Researcher: The surface this nanobody covers is a stretch of strand and its neighbouring loops on a DUF192 domain-containing protein from a Clostridiales bacterium.

Target sequence: MNIPREPLARALTENDEVLFNRVIIAHSFWQKLFGLLPYPPLQPGEAMLLPYTRRVHTFGMRFHIDVGYLDKEGRLLYVETLPPQRLGSFLRAAAHVLEAPKGSLENLPPRSRILFAPLQGETTPRETKSQTGSGVASR

Starting nanobody: QVQLQESGGGLVQPGGSLRLSCAASGSTFGILYTGWYRQPPGKQREWVATIYRNGLINYADSVKGRFAISRDNAKNTVYLQMNDLKPEDTAVYYCNAQVGDVQSWGQGTQVTVSS

The two are predicted to dock like this:
Amino acid sequence: MNIPREPLARALTENDEVLFNRVIIAHSFWQKLFGLLPYPPLQPGEAMLLPYTRRVHTFGMRFHIDVGYLDKEGRLLYVETLPPQRLGSFLRAAAHVLEAPKGSLENLPPRSRILFAPLQGETTPRETKSQTGSGVASR
Amino acid sequence: QVQLQESGGGLVQPGGSLRLSCAASGSTFGILYTGWYRQPPGKQREWVATIYRNGLINYADSVKGRFAISRDNAKNTVYLQMNDLKPEDTAVYYCNAQVGDVQSWGQGTQVTVSS
């Protein structure tokens, strides 16, 4: 599976159907370590991909997430919903982890191949929890 | 390796019910999920339902509310209860299981829904 080098991507099926409009690609050690903690809760259509990662956690989180475990070809091998304050499963066959809103992986068949296409020209990561958007929204 | 054996297929009238079984043998501790696919006549195989090792269950939209997947861990068997069967449910039903990065498939069992 080709992992975009960009910070943001769209997740697609093999049939070019959109699964997630905005996926944060966690490229750095710190992004992988902290996962979703520095960010606001995921909205519908948002997700985080943790490339080259077999395990995740929800310590410090206040909400449930869906966790999808992908093989090296981007096929969905396993799904679980993690409550806050838990360590995710370890799967030797997993190569990447996708974190998504609870319920968002519910109807996806096993071994669905998920493709990540970089968002055009986008290099700015999603804002952290401390970010205000009021000045930007006024332009 | 895991071996899978389906059973419970047959002929049934519309509105009827069947229960399929998928018995797993061999190295079953490594199973990540067990599920059902079906191949209608002249069509490609399509996903029906999955039960993951952690108990999470997912269904295809076309069968939600009519089909129920369940598992008996003591017997290493996964069941598909099919209710309110319709002619479009006619297919060969296949059980599969994922162990690590390898899939295992059963031989298939025929389900025919006809008047």
């Amino acid at each position: 599976m080709n992992i975009p080098r960009e910070p943001l991507a769209r997740a697609l099926t093999e049939n070019d159907e959109v699964l997630f409009n905005r996926v944060i690609i966690a490229h750095s050690f710190w992004q992988k370590l902290f996962g979703l903690l520095p960010y606001p809760p995921l909205q519908p259509g948002e997700a985080m991909l943790l490339p080259y990662t077999r395990r995740v956690h929800t310590f410090g989180m206040r909400f449930h997430i869906d966790v999808g475990y992908l093989d090296k070809e981007g096929r969905l091998l396993y799904v679980e919903t993690l409550p806050p304050q838990r360590l995710g499963s370890f799967l030797r066959a997993a190569a990447h982890v996708l974190e998504a809103p609870k319920g968002s992986l519910e109807n996806l068949p096993p071994r669905s191949r998920i493709l990540f296409a970089p968002l055009q020209g986008e290099t700015t990561p999603r804002e952290t929890k401390s970010q205000t958007g009021s000045g930007v929204a006024s332009r | 390796q895991v071996q899978l054996q389906e059973s419970g297929g047959g002929l049934v009238q519309p509105g009827g019910s069947l229960r399929l079984s998928c018995a797993a043998s061999g190295s079953t501790f490594g199973i990540l999920y067990t599920g059902w696919y079906r191949q209608p006549p002249g069509k490609q195989r399509e996903w029906v339902a999955t039960i993951y090792r952690n108990g999470l269950i997912n269904y295809a939209d076309s069968v939600k509310g009519r089909f129920a997947i369940s598992r008996d861990n003591a017997k290493n068997t996964v069941y598909l209860q099919m209710n309110d069967l319709k002619p479009e449910d006619t297919a060969v039903y296949y059980c599969n299981a994922q162990v690590g990065d390898v899939q295992s498939w059963g031989q298939g069992t025929q389900v025919t829904v006809s008047s």

Modeller: All structures and effects on binding here come from computational prediction, not from experiment. Residues are numbered sequentially along each chain, without an antibody scheme. Each variant is built on, and compared with, the best nanobody so far, called the parent.

Researcher: In the binder's CDR1 loop, Tyr33 lies against target Leu77, Pro110 and Arg111. What does p.Tyr33Glu do?

Modeller: The modelled interaction gets much weaker, and no reliable pose emerges. Glutamate could complement the arginine's charge, but probably cannot replace the ring's broad nonpolar surface.

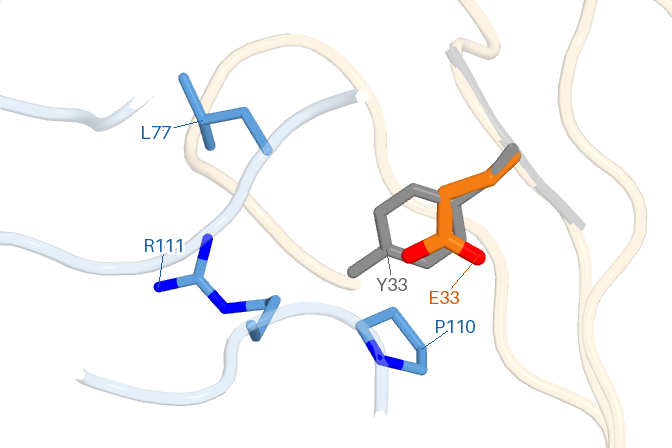
The p.Tyr33Glu site, with the old side chain gray, the new one orange, and target Leu77, Pro110 and Arg111 blue. Throughout, dashed lines are the polar contacts of just the one model drawn; the description keeps to bonds found in a majority of the models.

Researcher: Tyr52 in CDR2 rests on target Tyr78. How does p.Tyr52Met fare?

Modeller: It is far inferior by the score, and its placement is uncertain. Methionine is hydrophobic but flexible, which suggests that a rigid ring matters here.

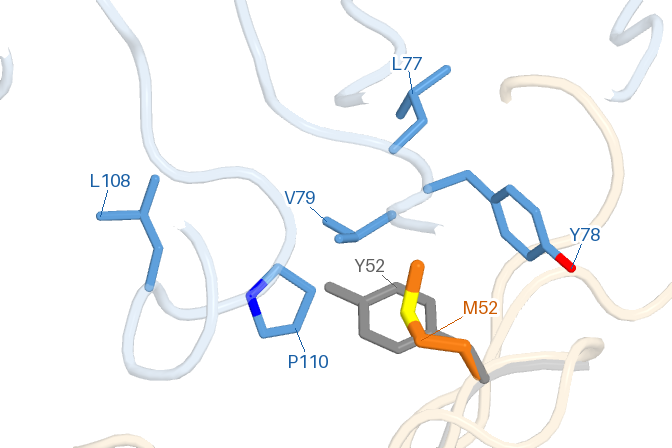
The p.Tyr52Met variant laid onto the parent's pose, with target Leu77, Tyr78, Val79, Leu108 and Pro110.

Researcher: And p.Gly100Thr in CDR3, where glycine only grazes target Leu77 and Ala93?

Modeller: The score is about level, so the parent stays. Threonine brushes Ala93, while binder Gln98 loses its contact with Leu77. This peripheral position seems to gain little from a small side chain.

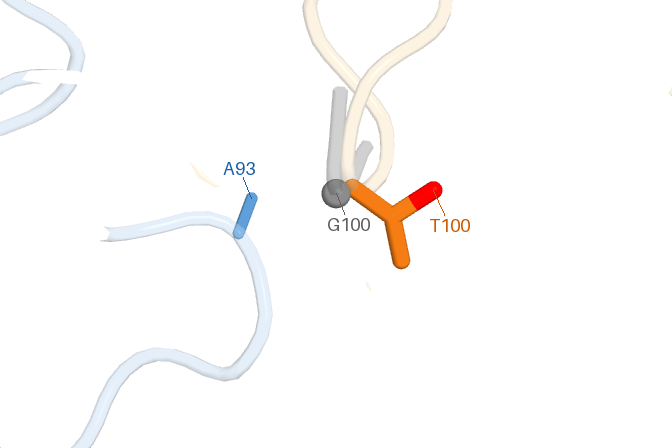
The p.Gly100Thr site beside target Ala93.

Researcher: Binder Leu56 sits against target Val79. What about p.Leu56Trp?

Modeller: The modelled interaction gets weaker. There is no dependable pose to inspect, but tryptophan may be too bulky to lie along the strand.

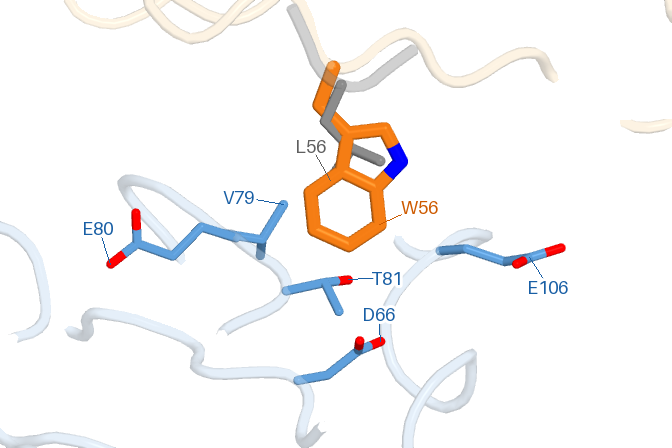
The p.Leu56Trp site with target Asp66, Val79, Glu80, Thr81 and Glu106.

Researcher: What comes of p.Val99Ser + p.Val102Thr + p.Gln103Tyr in CDR3? Neither valine steadily touches the target, while Gln103 meets target Arg111.

Modeller: This variant is superior by the score and becomes the parent. Tyr103 lies against Arg111, and Ser99 and Thr102 make no lasting target contact. Binder Trp47 and Gln98 lose their packing against target Pro110 and Leu77, respectively. An aromatic ring may suit arginine's flat charged group, but no single replacement can take the credit.

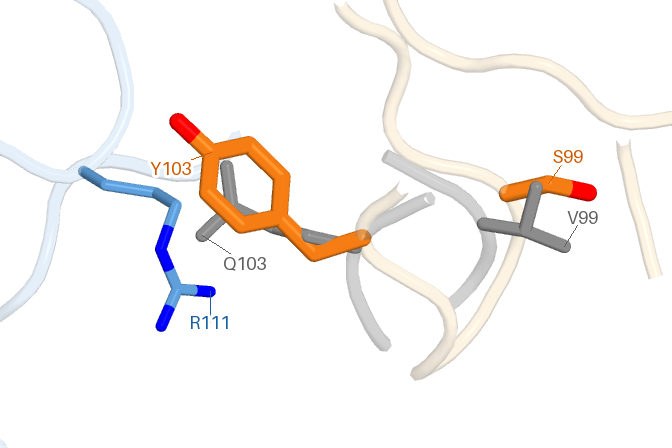
The p.Val99Ser + p.Gln103Tyr replacements with target Arg111.

Researcher: In this parent, binder Tyr52 touches both Tyr78 and Val79 of the target. What happens with p.Tyr52Asp?

Modeller: A much weaker modelled interaction results, with no settled pose. A short, charged side chain is probably a poor partner for this largely nonpolar patch.

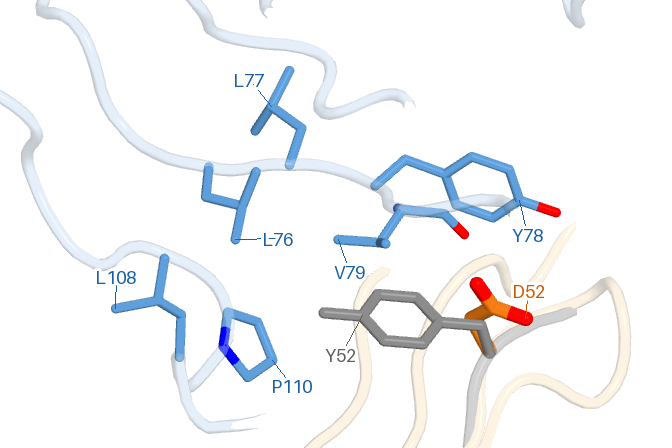
The p.Tyr52Asp variant laid onto the parent's pose, near target Leu76 to Val79, Leu108 and Pro110.

Researcher: And p.Tyr52Gln, replacing the same ring?

Modeller: That is also far inferior by the score and cannot be placed reliably. Glutamine is neutral, so losing the ring is a likelier common cause than charge.

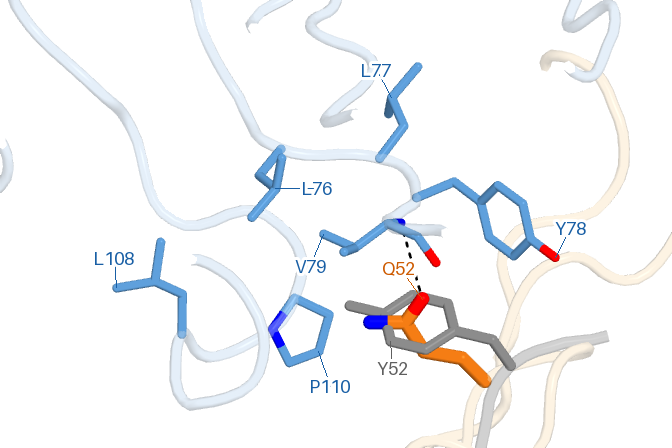
The p.Tyr52Gln site near target Leu76 to Val79, Leu108 and Pro110.

Researcher: Binder Thr50 contacts target Pro110. How does p.Thr50Gly compare?

Modeller: The modelled interaction becomes far weaker, leaving the pose in doubt. Removing the side chain plausibly opens a gap beside the proline.

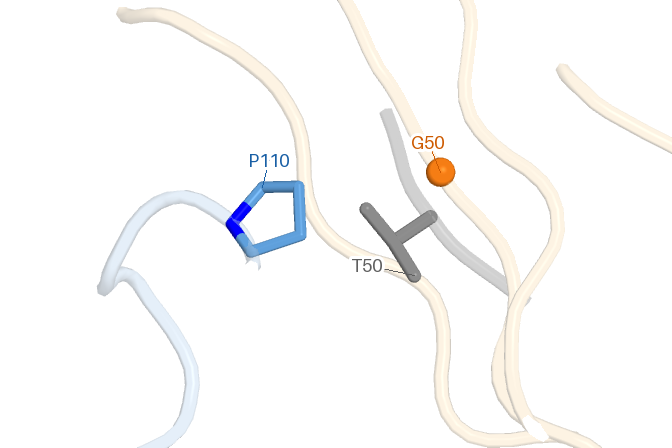
The p.Thr50Gly site with target Pro110.

Researcher: Binder Asp101 only skims target Ala93. What does p.Asp101Trp give?

Modeller: By the score it is far inferior, and it has no trustworthy pose. So faint a contact doesn't explain that, though the added bulk or lost charge might disturb CDR3.

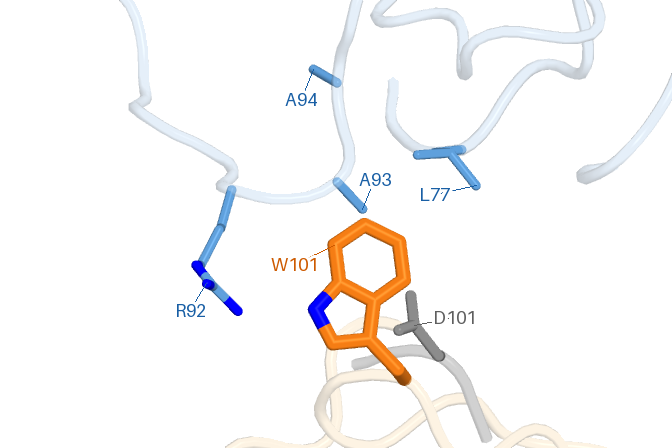
The p.Asp101Trp variant laid onto the parent's pose, with target Leu77, Arg92, Ala93 and Ala94.

Researcher: What about p.Arg53Tyr, where the binder's arginine leans on target Tyr78?

Modeller: The modelled interaction weakens greatly, and no clear arrangement emerges. Arginine's long, flexible chain may fit against that ring in a way tyrosine cannot.

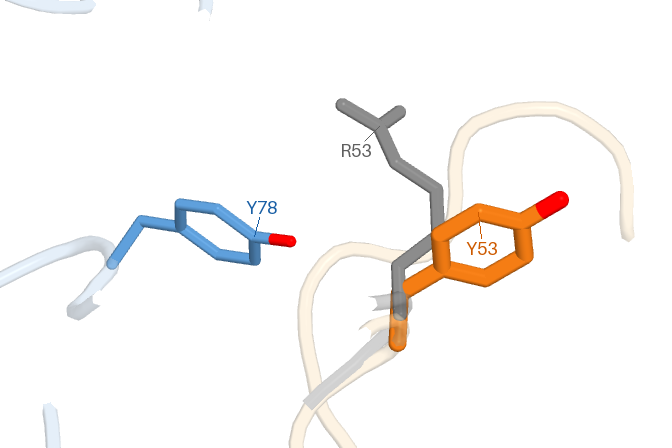
The p.Arg53Tyr site with target Tyr78.

Researcher: Consider p.Leu32Phe + p.Tyr33Leu + p.Tyr52Leu. Binder Leu32 touches target Tyr78 and Leu91, Tyr33 meets target Pro110, and Tyr52 covers target Tyr78 and Val79.

Modeller: The combination is far inferior by the score, with an unresolved pose. All three new residues are hydrophobic, so shape probably matters, though their effects cannot be separated.

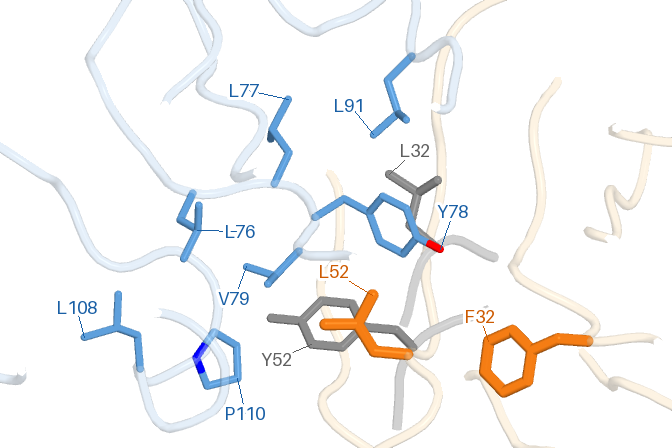
The p.Leu32Phe + p.Tyr52Leu replacements among target residues including Tyr78, Val79, Leu91 and Pro110.

Researcher: Binder Tyr59 hardly reaches target Glu106 and Asn107. How does p.Tyr59Glu do?

Modeller: It is inferior by the score. Glutamate keeps those marginal contacts, but the pose shifts and binder Leu32 leaves target Leu91. Repulsion from Glu106 is one possible cause.

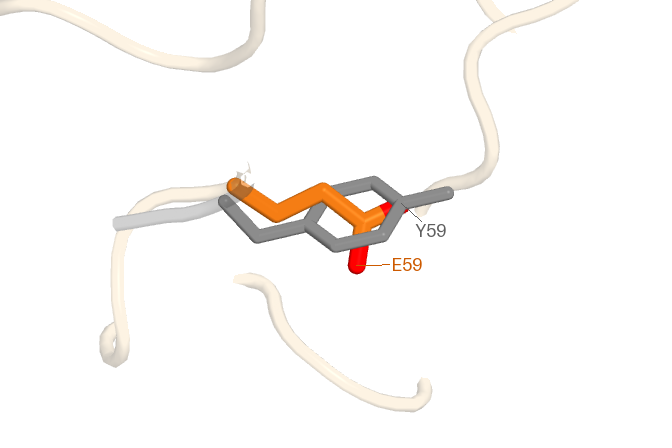
The p.Tyr59Glu site, with no target residue near enough to draw.

Researcher: And p.Leu32Pro, at the binder leucine touching target Tyr78 and Leu91?

Modeller: The modelled interaction gets much weaker, without a convincing pose. Proline has less reach and restricts the backbone, so it may both lose packing and distort CDR1.

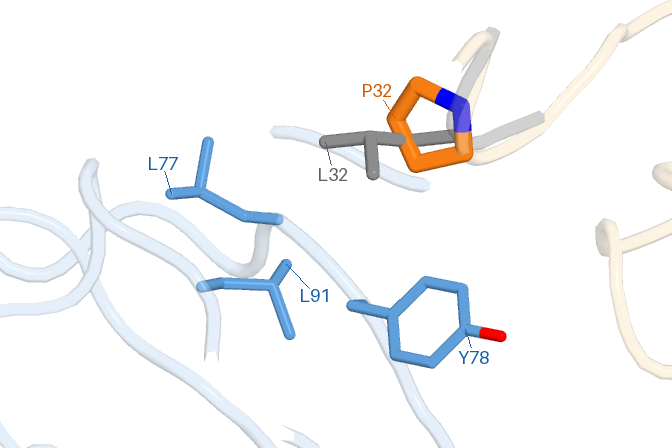
The p.Leu32Pro variant laid onto the parent's pose, with target Leu77, Tyr78 and Leu91.

Researcher: Binder Asn54 rests against target Tyr78, hydrogen-bonds to it through backbone and side chain, and also bonds to target Val79's backbone. What follows from p.Asn54Ala?

Modeller: The score is essentially unchanged, and the parent is kept. The pose is different, however, with Ala54 against target His27 and Pro51. A similar score therefore doesn't show that the original interface tolerates alanine.

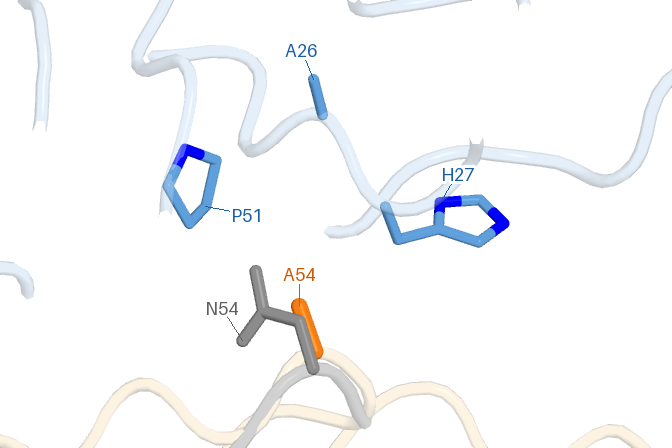
The p.Asn54Ala site, with the parent laid onto the new pose, near target Ala26, His27 and Pro51.

Researcher: Binder Gln98 hydrogen-bonds to target Arg111. What does p.Gln98Asp change?

Modeller: The modelled interaction gets much stronger, and this variant becomes the parent. Asp98 forms a salt bridge with Arg111, and binder Trp47 regains its contact with target Pro110. Turning a neutral hydrogen bond into a charge pair likely explains the gain.

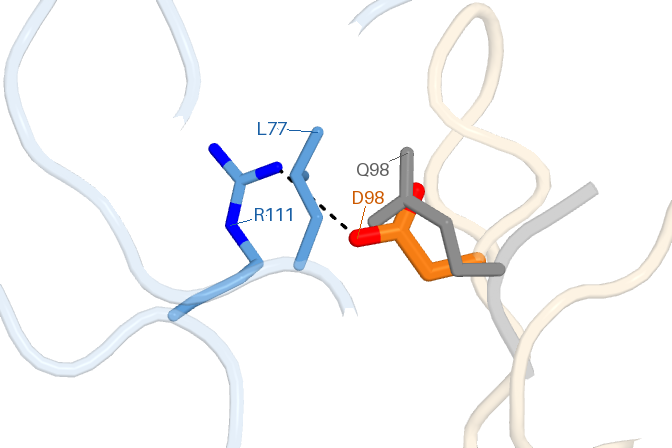
The p.Gln98Asp site with target Leu77 and Arg111.

Researcher: Binder Asn54 still bonds to target Tyr78 and Val79. What about p.Asn54Gly?

Modeller: It is superior by the score and is carried forward. Gly54 keeps only the backbone bond to Tyr78. Binder Leu56 gains contact with target Glu80, and framework Lys64 forms a salt bridge with target Glu106, while binder Leu32 and Tyr33 lose contact with target Tyr78 and Leu77, respectively. Glycine allows backbone angles that are awkward for alanine, which may let the loop settle against the strand.

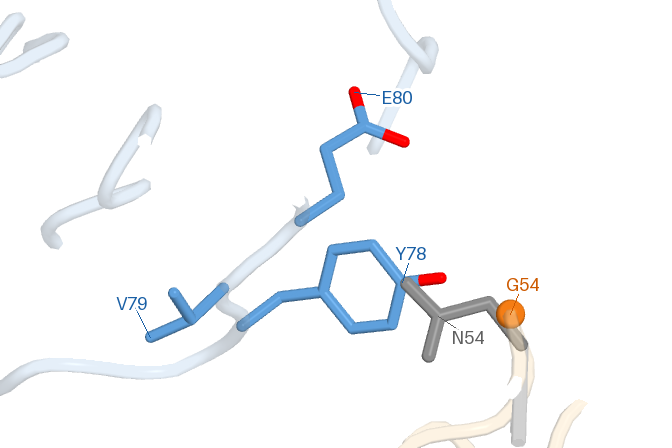
The p.Asn54Gly site with target Tyr78, Val79 and Glu80.

Researcher: Binder Tyr33 now rests on target Pro110. How does p.Tyr33Arg compare?

Modeller: It is far inferior by the score. Arg33 still touches Pro110 but brings a positive charge close to target Arg111. New hydrogen bonds, from binder Asn58 to the backbone of target Leu105 and Glu106 and from binder Gly100's backbone to Arg111, don't compensate. Repulsion may contribute, but glutamate also fares badly here, suggesting that the ring itself matters.

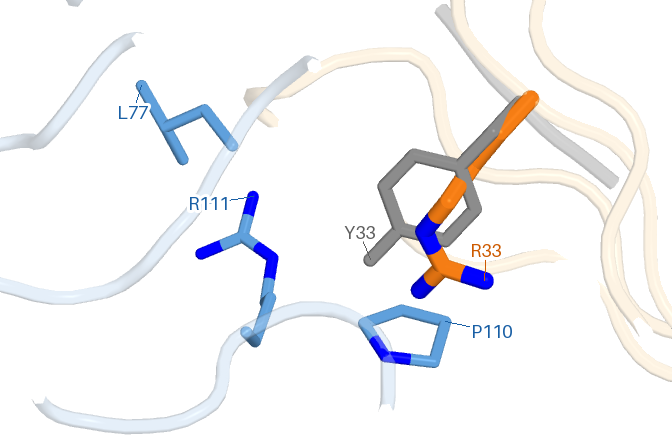
The p.Tyr33Arg site with target Leu77, Pro110 and Arg111.

Researcher: Which design is best overall?

Modeller: The one carrying p.Asn54Gly + p.Gln98Asp + p.Val99Ser + p.Val102Thr + p.Gln103Tyr. It is far superior to the start by the score, and its interface is predicted with confidence.

Its sequence: QVQLQESGGGLVQPGGSLRLSCAASGSTFGILYTGWYRQPPGKQREWVATIYRGGLINYADSVKGRFAISRDNAKNTVYLQMNDLKPEDTAVYYCNADSGDTYSWGQGTQVTVSS

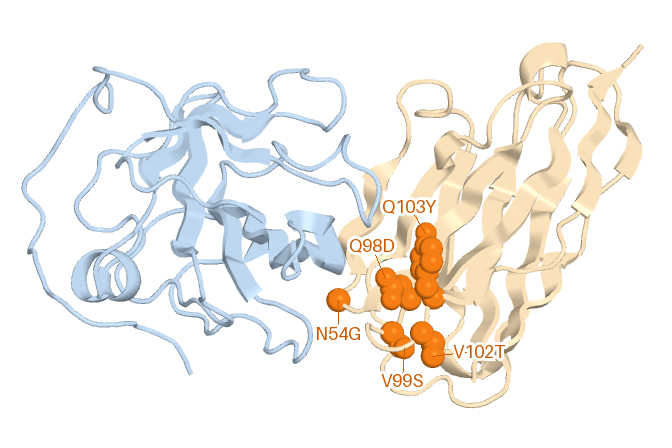
The whole final complex, with the target pale blue, the binder pale orange and side chains that differ from the start as orange spheres.

Researcher: What does this target want from a binder?

Modeller: The predictions favor close packing on two patches. Along the target's Tyr78 to Glu80 strand, they favor the binder's aromatic Tyr52, a flexible Gly54 making a backbone hydrogen bond, and a moderately sized Leu56, with Arg53 retained and Leu32 reaching target Leu91. Around target Pro110, they favor the rings of binder Tyr33 and Trp47 and the small side chain of Thr50.

Complementary charges complete the modelled interface. Binder Asp98 with target Arg111 has the clearest support, and binder Tyr103 lies against the same arginine. Binder Lys64 and Asp101 pair with target Glu106 and Arg92, respectively.

In the binder, the predictions argue against giving up the rings at 33 and 52, proline at 32, glycine at 50, tryptophan at 56 or 101, and like charges near target Arg111 or, more tentatively, Glu106.